Substitutions in an antibody Fv designed against a Defluviimonas Hpt domain-containing protein

Target sequence (possibly one domain of the protein): MSDERIDKSALKRLIAVIGGAFEDFEELRDDYVSGAPDLVEALRTSGAEADWSAMRIAAHTLKSNARDFGATRLAQLCERLEHQCRDGSVDAPQQKIDEIAAEERASREALISVSANDVTGD

Starting Fv, heavy chain (HC) and light chain (LC), each numbered sequentially: VH: QVQLVESGPALVKPTQTLTLTCSFSGFPLDALGRGVSWIRQPPGKALEWLALIYYKDDKSYSSSLKTRLTISKDTSKSQVVLTMTNMDPVDTATYYCARAFVSLYQPSFYLRLWGRGTLVTVSS VL: QPVLTQPPSASGTPGQRVTISCSGSSSNMDGLVISWYQQVPGTAPKLLIYGNNRRPSGVPDRFSGSKSATSASLAISGLQSEDEADYYCAANDTSLSLTLVFGGGTKLTVL

Predicted structure:
Amino acid sequence: MSDERIDKSALKRLIAVIGGAFEDFEELRDDYVSGAPDLVEALRTSGAEADWSAMRIAAHTLKSNARDFGATRLAQLCERLEHQCRDGSVDAPQQKIDEIAAEERASREALISVSANDVTGD
Amino acid sequence: QVQLVESGPALVKPTQTLTLTCSFSGFPLDALGRGVSWIRQPPGKALEWLALIYYKDDKSYSSSLKTRLTISKDTSKSQVVLTMTNMDPVDTATYYCARAFVSLYQPSFYLRLWGRGTLVTVSS
Amino acid sequence: QPVLTQPPSASGTPGQRVTISCSGSSSNMDGLVISWYQQVPGTAPKLLIYGNNRRPSGVPDRFSGSKSATSASLAISGLQSEDEADYYCAANDTSLSLTLVFGGGTKLTVL
Repeated sequence: MSDERIDKSALKRLIAVIGGAFEDFEELRDDYVSGAPDLVEALRTSGAEADWSAMRIAAHTLKSNARDFGATRLAQLCERLEHQCRDGSVDAPQQKIDEIAAEERASREALISVSANDVTGD
Repeated sequence: QVQLVESGPALVKPTQTLTLTCSFSGFPLDALGRGVSWIRQPPGKALEWLALIYYKDDKSYSSSLKTRLTISKDTSKSQVVLTMTNMDPVDTATYYCARAFVSLYQPSFYLRLWGRGTLVTVSS
Repeated sequence: QPVLTQPPSASGTPGQRVTISCSGSSSNMDGLVISWYQQVPGTAPKLLIYGNNRRPSGVPDRFSGSKSATSASLAISGLQSEDEADYYCAANDTSLSLTLVFGGGTKLTVL
């Protein structure tokens, strides 16, 4: 089991900023979980069209959201793709998008399993 | 527990300015994804959204009413205030404040928890 | 800004499945994010569905939402007498600023 996939310290910081209630964290998580697959689809569409400007925007958005939820590896993958889009040259975009998609799925599953004890309890 | 309570009820005369206060507890307004919204409902009629104030003091207003509306917050008192100018008898309605969740990835929100509502009557 | 149209009334008997439709002023619902609210007469509205089809904690799973390219629907299965209420759809248009519009509402009668 890859418990390291989600940085629990980042989640504790997030929930503290929103007022400490687990129900409020659940609303934020559900919003992220519902939106992240759409961002991956935007990466696939932009990659198929070689639209590096659109790809950069989707990668940047997914990076920022993943970082907030402690999905550190996903954020790193998106950051690398974002940099290549800015440089105007994306090597093997399909392979990079496939890697991001796999990490997004794994991160999403890990976030869904987060309990109140993981982030608010002591 | 989260609670929201509107001030009032209120009786105003045509042309006067309405001021409503939403007193809330159980959440910080400046938290990510958080907002407070105002909605009204004339007797026997549909709900009508008025305004939203959300984290980092961002605001939005109903397009048809925005020249008459101002929404503001006082975080030290845990209050959100709605001001509506030039009141008319057609503005008679129950006014609600509600806690909103504002999406992190697209321009959408929904109204999770509503106050009990307050009646505002506009008559001469 | 979109105009949302709902049937003004709907009815069903206990145990039935009832759907309430919500359609926009254009035929294209793709840019809209739909939520649904229940209002028992004399009370404040209550959120039933957000994000087109998601149910908040505490709402029974017999309530469900869906959206197609041309309309949105609220479905109530296993209809109960306490489901008699007014039902409102609401929309955000993701192509516009952060605003919300409500439909005209549907009065559901349980026979």

The site was mostly helical and rich in acidic residues. HC Arg34 and Arg99 formed salt bridges with target Asp24 and Glu27, while HC Pro28 and Ala31 rested on target Ile18. CDR-H3 lay along target Glu27 to Gly35, and the LC reached target Asp30 and Ser34.

All structures and effects here were computed with a prediction model, so real binding may differ. Each candidate was made from, and compared with, the best design up to that point, called the parent.

With HC Tyr105 to Asn and LC Arg54 to Lys, predicted recognition of the target was far poorer than in the parent. The tyrosine, in CDR-H3, had lain against target Asp31 and Gly35, and the arginine, in CDR-L2, against target Ser34. The candidate had no reliable pose. Losing the ring may have mattered, but the two substitutions could not be separated.

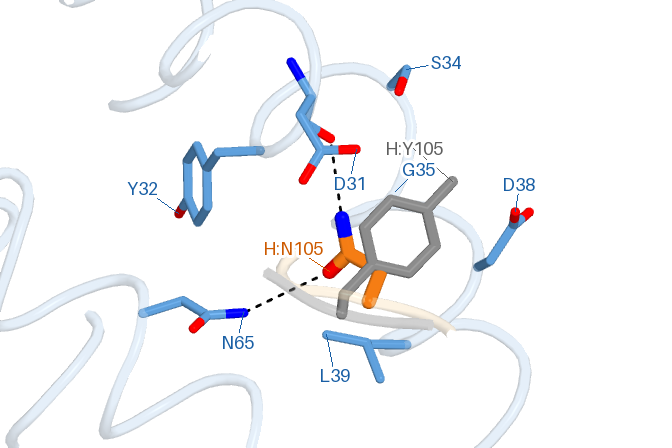
HC Tyr105 to Asn near target Asp31, Gly35 and Leu39, with the old side chain gray, the new one orange and target residues blue. Here and below, any dashes link polar atoms that lie close in one sampled model; the text counts only contacts that most of the models share.

HC Phe101 to Leu seemed to leave predicted affinity lower. This CDR-H3 ring had covered target Glu27, Leu28 and Asp31, and with leucine the model could not place the Fv confidently. Leucine is hydrophobic too, so the ring's size and flat face probably counted.

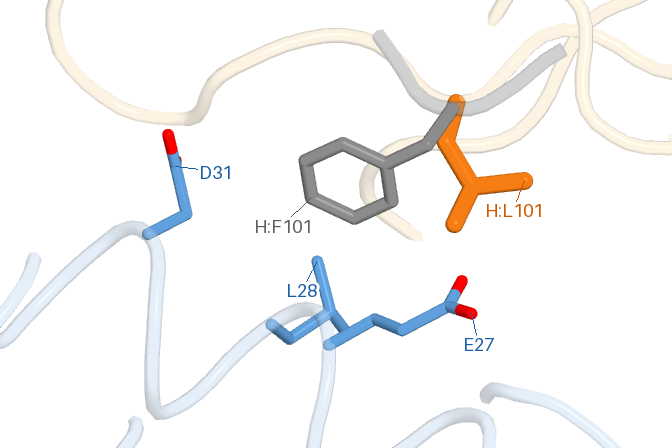
HC Phe101 to Leu beside target Glu27, Leu28 and Asp31.

Versus the parent, HC Gly33 to Arg was predicted to give the weaker binder. The CDR-H1 glycine had no stable target contact, and the candidate had no dependable pose, so contacts gave no explanation. The loop may have needed glycine's flexibility or lacked room for arginine.

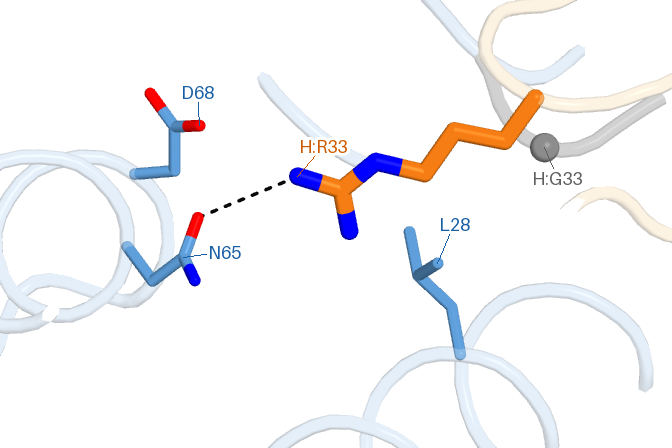
HC Gly33 to Arg with target Leu28, Asn65 and Asp68.

For this binder, LC Tyr50 to Asn helped predicted binding, and it was carried forward. The framework tyrosine had hydrogen-bonded to target Asp30, whereas asparagine made no lasting contact. The contacts did not account for the gain, but that bond was evidently dispensable.

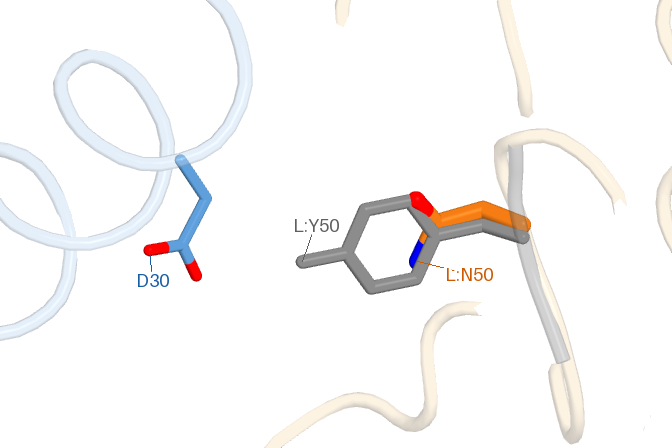
LC Tyr50 to Asn near target Asp30.

Next came HC Phe101 to Val with LC Arg54 to Ser, which greatly diminished computed binding. No trustworthy pose emerged. The arginine had only grazed target Asp30 and Ser34 in this parent. Removing the ring from target Glu27, Leu28 and Asp31 was the likelier cause, given the leucine result, though valine was not tested alone.

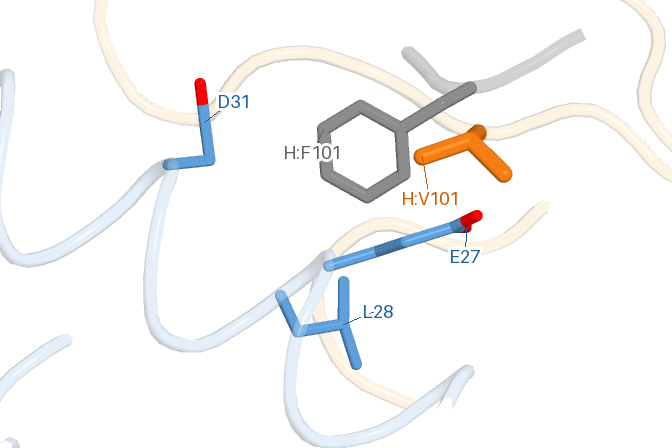
HC Phe101 to Val beside target Glu27, Leu28 and Asp31.

Adding HC Tyr105 to Phe and LC Arg54 to His was expected to make binding tighter, and both entered the parent. Where tyrosine had met target Asp31 and Gly35, phenylalanine also reached Tyr32, Ala36, Leu39 and Asn65. A ring without a hydroxyl may have settled more easily into this partly nonpolar patch. Histidine turned a glancing contact with target Asp30 into packing and a hydrogen bond, so either substitution could have contributed.

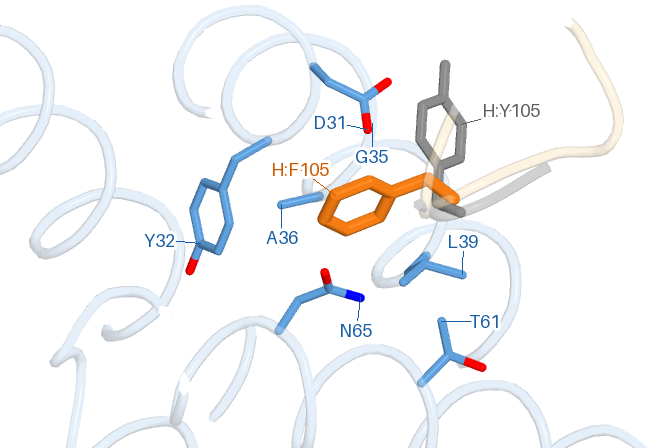
HC Tyr105 to Phe among target Asp31, Tyr32, Gly35, Ala36, Leu39 and Asn65.

In the candidate with HC Leu32 to Ile and HC Leu104 to Ile, modelled recognition was poorer than in the parent. In CDR-H1, Leu32 had brushed target Leu14, Ile18, Leu28 and Asp68, while Ile32 packed against Leu28. In CDR-H3, Ile104 retained the backbone hydrogen bond to target Asp31 and added contact with Asn65 and Phe69. The added packing did not explain the decline, though branching near the backbone might have strained either loop.

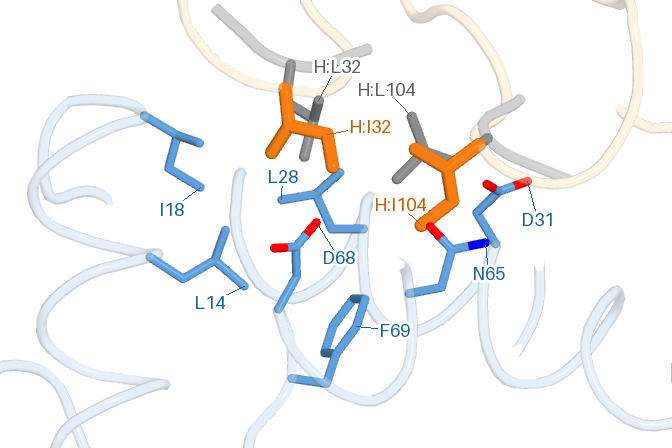
HC Leu32 to Ile and HC Leu104 to Ile with target Ile18, Leu28, Asp31, Asn65 and Phe69.

It appeared that HC Gln106 to Tyr left predicted affinity higher, and it was kept. The CDR-H3 glutamine had made no consistent contact. Tyrosine lay against target Gly35 and Asp38 and hydrogen-bonded to Asp38 and the backbone of Ser34. Glycine leaves a flat spot on a helix, which plausibly suited a ring with polar partners nearby.

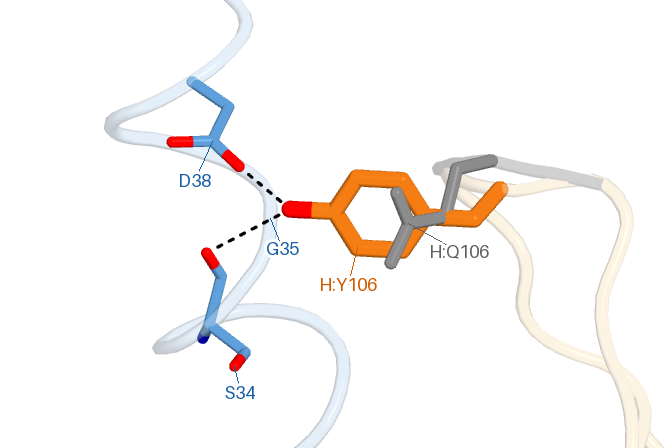
HC Gln106 to Tyr with target Ser34, Gly35 and Asp38.

Against this parent, HC Ser103 to Arg probably gave a much weaker binder, according to the model. The CDR-H3 serine's hydrogen bond to target Asp31 became a salt bridge, and HC Ala31 and Leu104 gained packing. However, HC Phe105 lost contact with target Asp31 and LC His54 let go of target Asp30. The long side chain may have unsettled its neighbors.

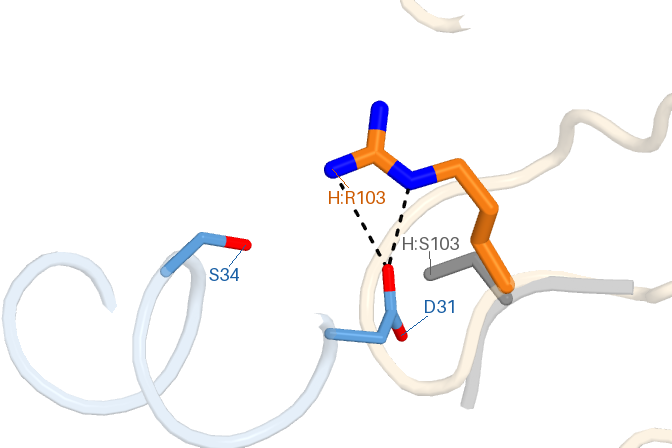
HC Ser103 to Arg near target Asp31 and Ser34.

Together, HC Phe101 to Glu and HC Tyr106 to Phe severely hindered predicted binding. The model found no convincing pose. Glutamate replaced a ring with a negative charge where target Glu27 and Asp31 could repel it, while phenylalanine lacked the hydroxyl available for hydrogen bonding near target Ser34 and Asp38. Either could have been costly.

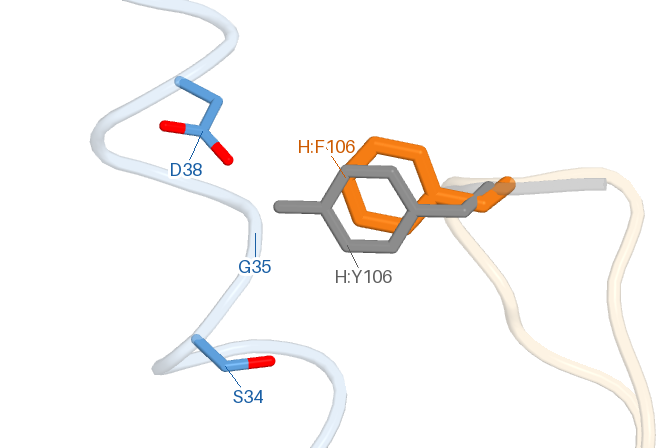
HC Tyr106 to Phe with target Ser34, Gly35 and Asp38.

Another candidate paired HC Ser103 to Thr with HC Tyr106 to Phe, and computed binding was sharply diminished. Its pose was too uncertain to read. Threonine retains a hydroxyl, but its extra methyl might have fitted badly beside target Asp31. With the tyrosine's hydroxyl gone as well, the cause stayed open.

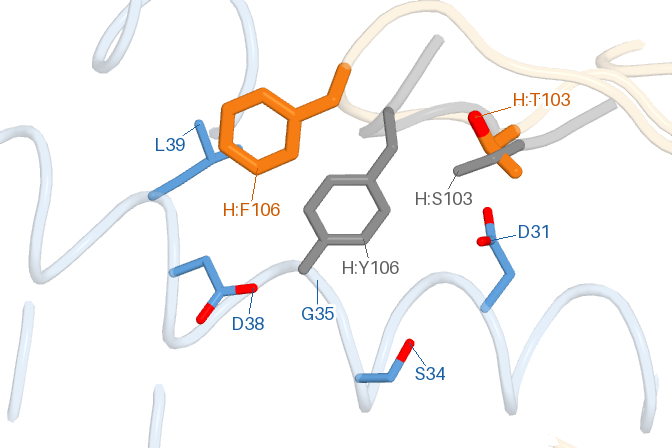
HC Ser103 to Thr and HC Tyr106 to Phe near target Asp31, Ser34, Gly35 and Asp38.

Introducing HC Ser103 to Lys was expected to make binding weaker. Like arginine, lysine traded the serine's hydrogen bond for a salt bridge with target Asp31. Packing grew elsewhere, but again HC Phe105 lost target Asp31 and LC His54 lost target Asp30. The repeat suggested that fit mattered more here than complementary charge.

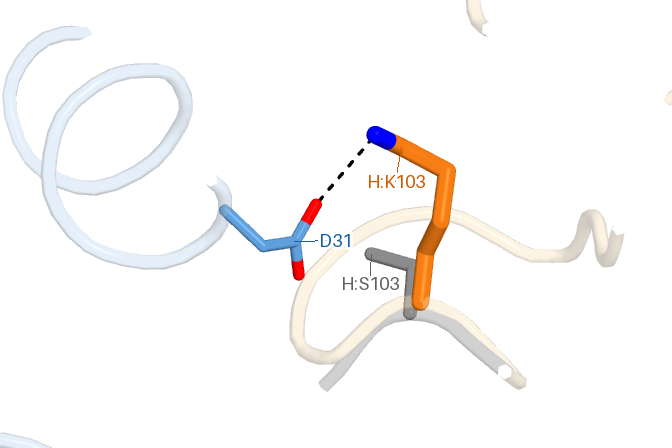
HC Ser103 to Lys beside target Asp31.

With HC Phe105 to Val, predicted recognition fell below the parent's. Valine touched only target Gly35 and Leu39, giving up Asp31, Tyr32, Ala36 and Asn65. HC Leu104 picked up target Asn65 and Phe69, but the HC Arg99 salt bridge to target Glu27 and the LC His54 contacts disappeared. Valine was apparently too small to span the patch.

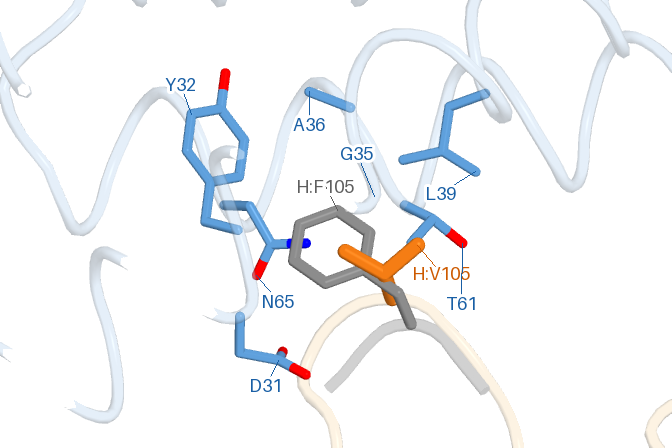
HC Phe105 to Val among target Asp31, Tyr32, Gly35, Ala36, Leu39 and Asn65.

HC Ser103 to Gly with HC Phe105 to Tyr seemed to leave modelled affinity lower. Glycine lost the hydrogen bond to target Asp31. Tyrosine left target Gly35, Ala36 and Leu39 for Asp68 and Phe69, hydrogen-bonding to Asp68 and, through the backbone, to Asp31. HC Tyr106 gained contacts around target Asp31 but lost its bond to Asp38, and HC Tyr110 lost its bond to target Glu27. A looser loop, a new partner for the hydroxyl, or both could have driven the rearrangement.

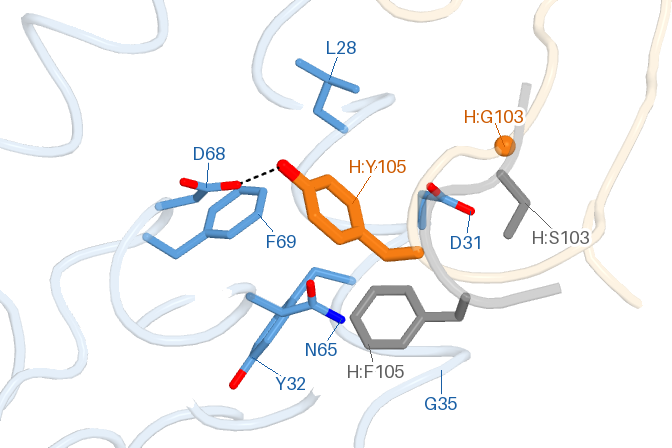
HC Ser103 to Gly and HC Phe105 to Tyr with target Asp31, Tyr32, Asn65, Asp68 and Phe69.

Relative to the parent, HC Tyr106 to Phe with HC Tyr110 to Thr was predicted to be by far the weaker binder. Phe106 lay against target Asp31, Gly35 and Leu39 without the hydrogen bonds to Ser34 and Asp38. Thr110, also in CDR-H3, lost the tyrosine's packing and hydrogen bond with target Glu27. The pose moved, and HC Phe105 slid off target Gly35 and Leu39. Both tyrosines may have helped hold the loop in register.

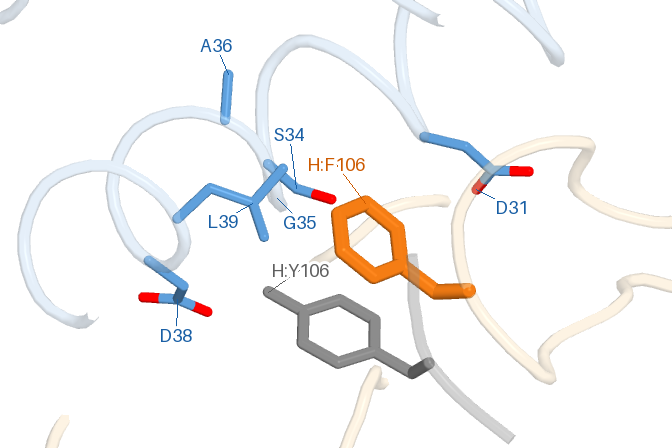
HC Tyr106 to Phe near target Asp31, Ser34, Gly35, Asp38 and Leu39.

For this binder, HC Arg112 to Asn was roughly neutral for predicted binding, and it was not kept. The CDR-H3 arginine had only skimmed target Glu27. Asparagine hydrogen-bonded to that residue while HC Arg99 lost its salt bridge to it, so the effects may have cancelled.

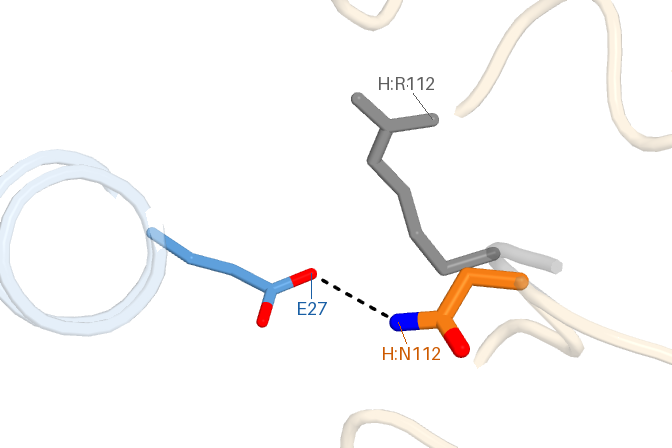
HC Arg112 to Asn beside target Glu27.

When HC Leu32 to Pro was examined, computed binding was enhanced, and the substitution was kept. Proline only lightly touched target Val17, Ile18 and Leu28, a contact as slight as leucine's. Nearby, HC Ala31 gained target Val17, and HC Arg34 exchanged its salt bridge with target Glu27 for packing and a hydrogen bond to the backbone of Ile18. Proline may have held CDR-H1 in a shape that presented these neighbors better.

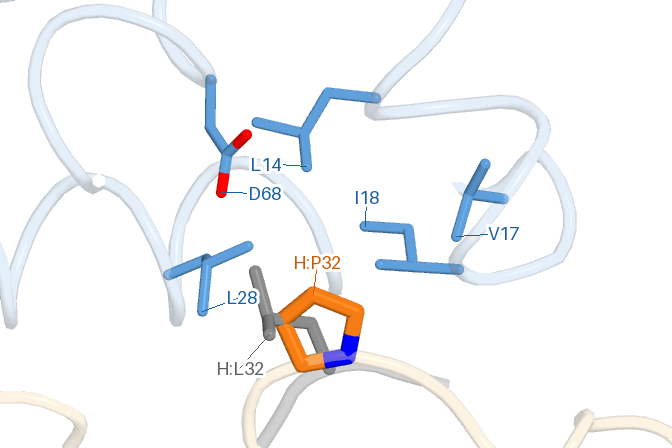
HC Leu32 to Pro near target Val17, Ile18 and Leu28.

That candidate was the best overall, with a confidently modelled interface and predicted binding far better than the starting Fv's. It carried HC Pro32, Phe105 and Tyr106, and LC Asn50 and His54.

Final sequence: VH: QVQLVESGPALVKPTQTLTLTCSFSGFPLDAPGRGVSWIRQPPGKALEWLALIYYKDDKSYSSSLKTRLTISKDTSKSQVVLTMTNMDPVDTATYYCARAFVSLFYPSFYLRLWGRGTLVTVSS VL: QPVLTQPPSASGTPGQRVTISCSGSSSNMDGLVISWYQQVPGTAPKLLINGNNHRPSGVPDRFSGSKSATSASLAISGLQSEDEADYYCAANDTSLSLTLVFGGGTKLTVL

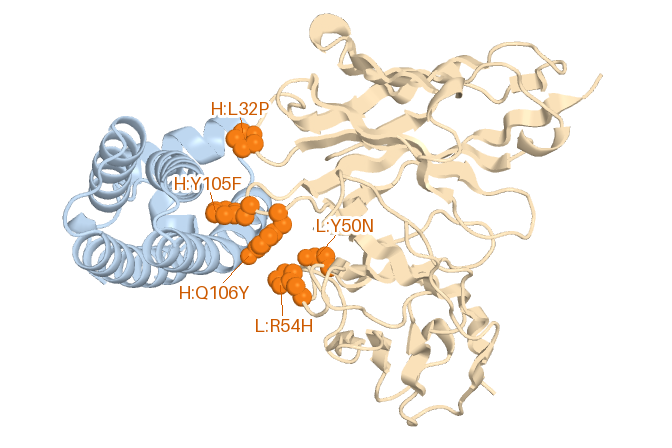
The whole final complex, with the target pale blue, the Fv pale orange and side chains that differ from the start as orange spheres.

For this target, the predictions favored a binder led by CDR-H3, with aromatic rings along the helix: HC Phe101 over target Glu27, Leu28 and Asp31, HC Phe105 in the patch around Tyr32, Ala36 and Leu39, and HC Tyr106 over Gly35. They favored tyrosine where polar partners lay close, at HC 106 and 110, although neither was replaced alone. Target Asp31 was best met by a small serine at HC 103 and the backbone of HC Leu104.

Positive charge sat opposite target Asp24 and Glu27, supplied by HC Arg34, Arg99 and the replaceable Arg112. In CDR-H1 the predictions favored Pro32 and Gly33, with HC Pro28, Ala31 and Arg34 covering target Ile18. They also preferred asparagine to tyrosine at LC 50, though neither that residue nor LC His54 held a steady contact in the final model. They disfavored smaller side chains at HC 101 and 105, arginine at HC 33, and long basic residues at HC 103, even when these made a salt bridge.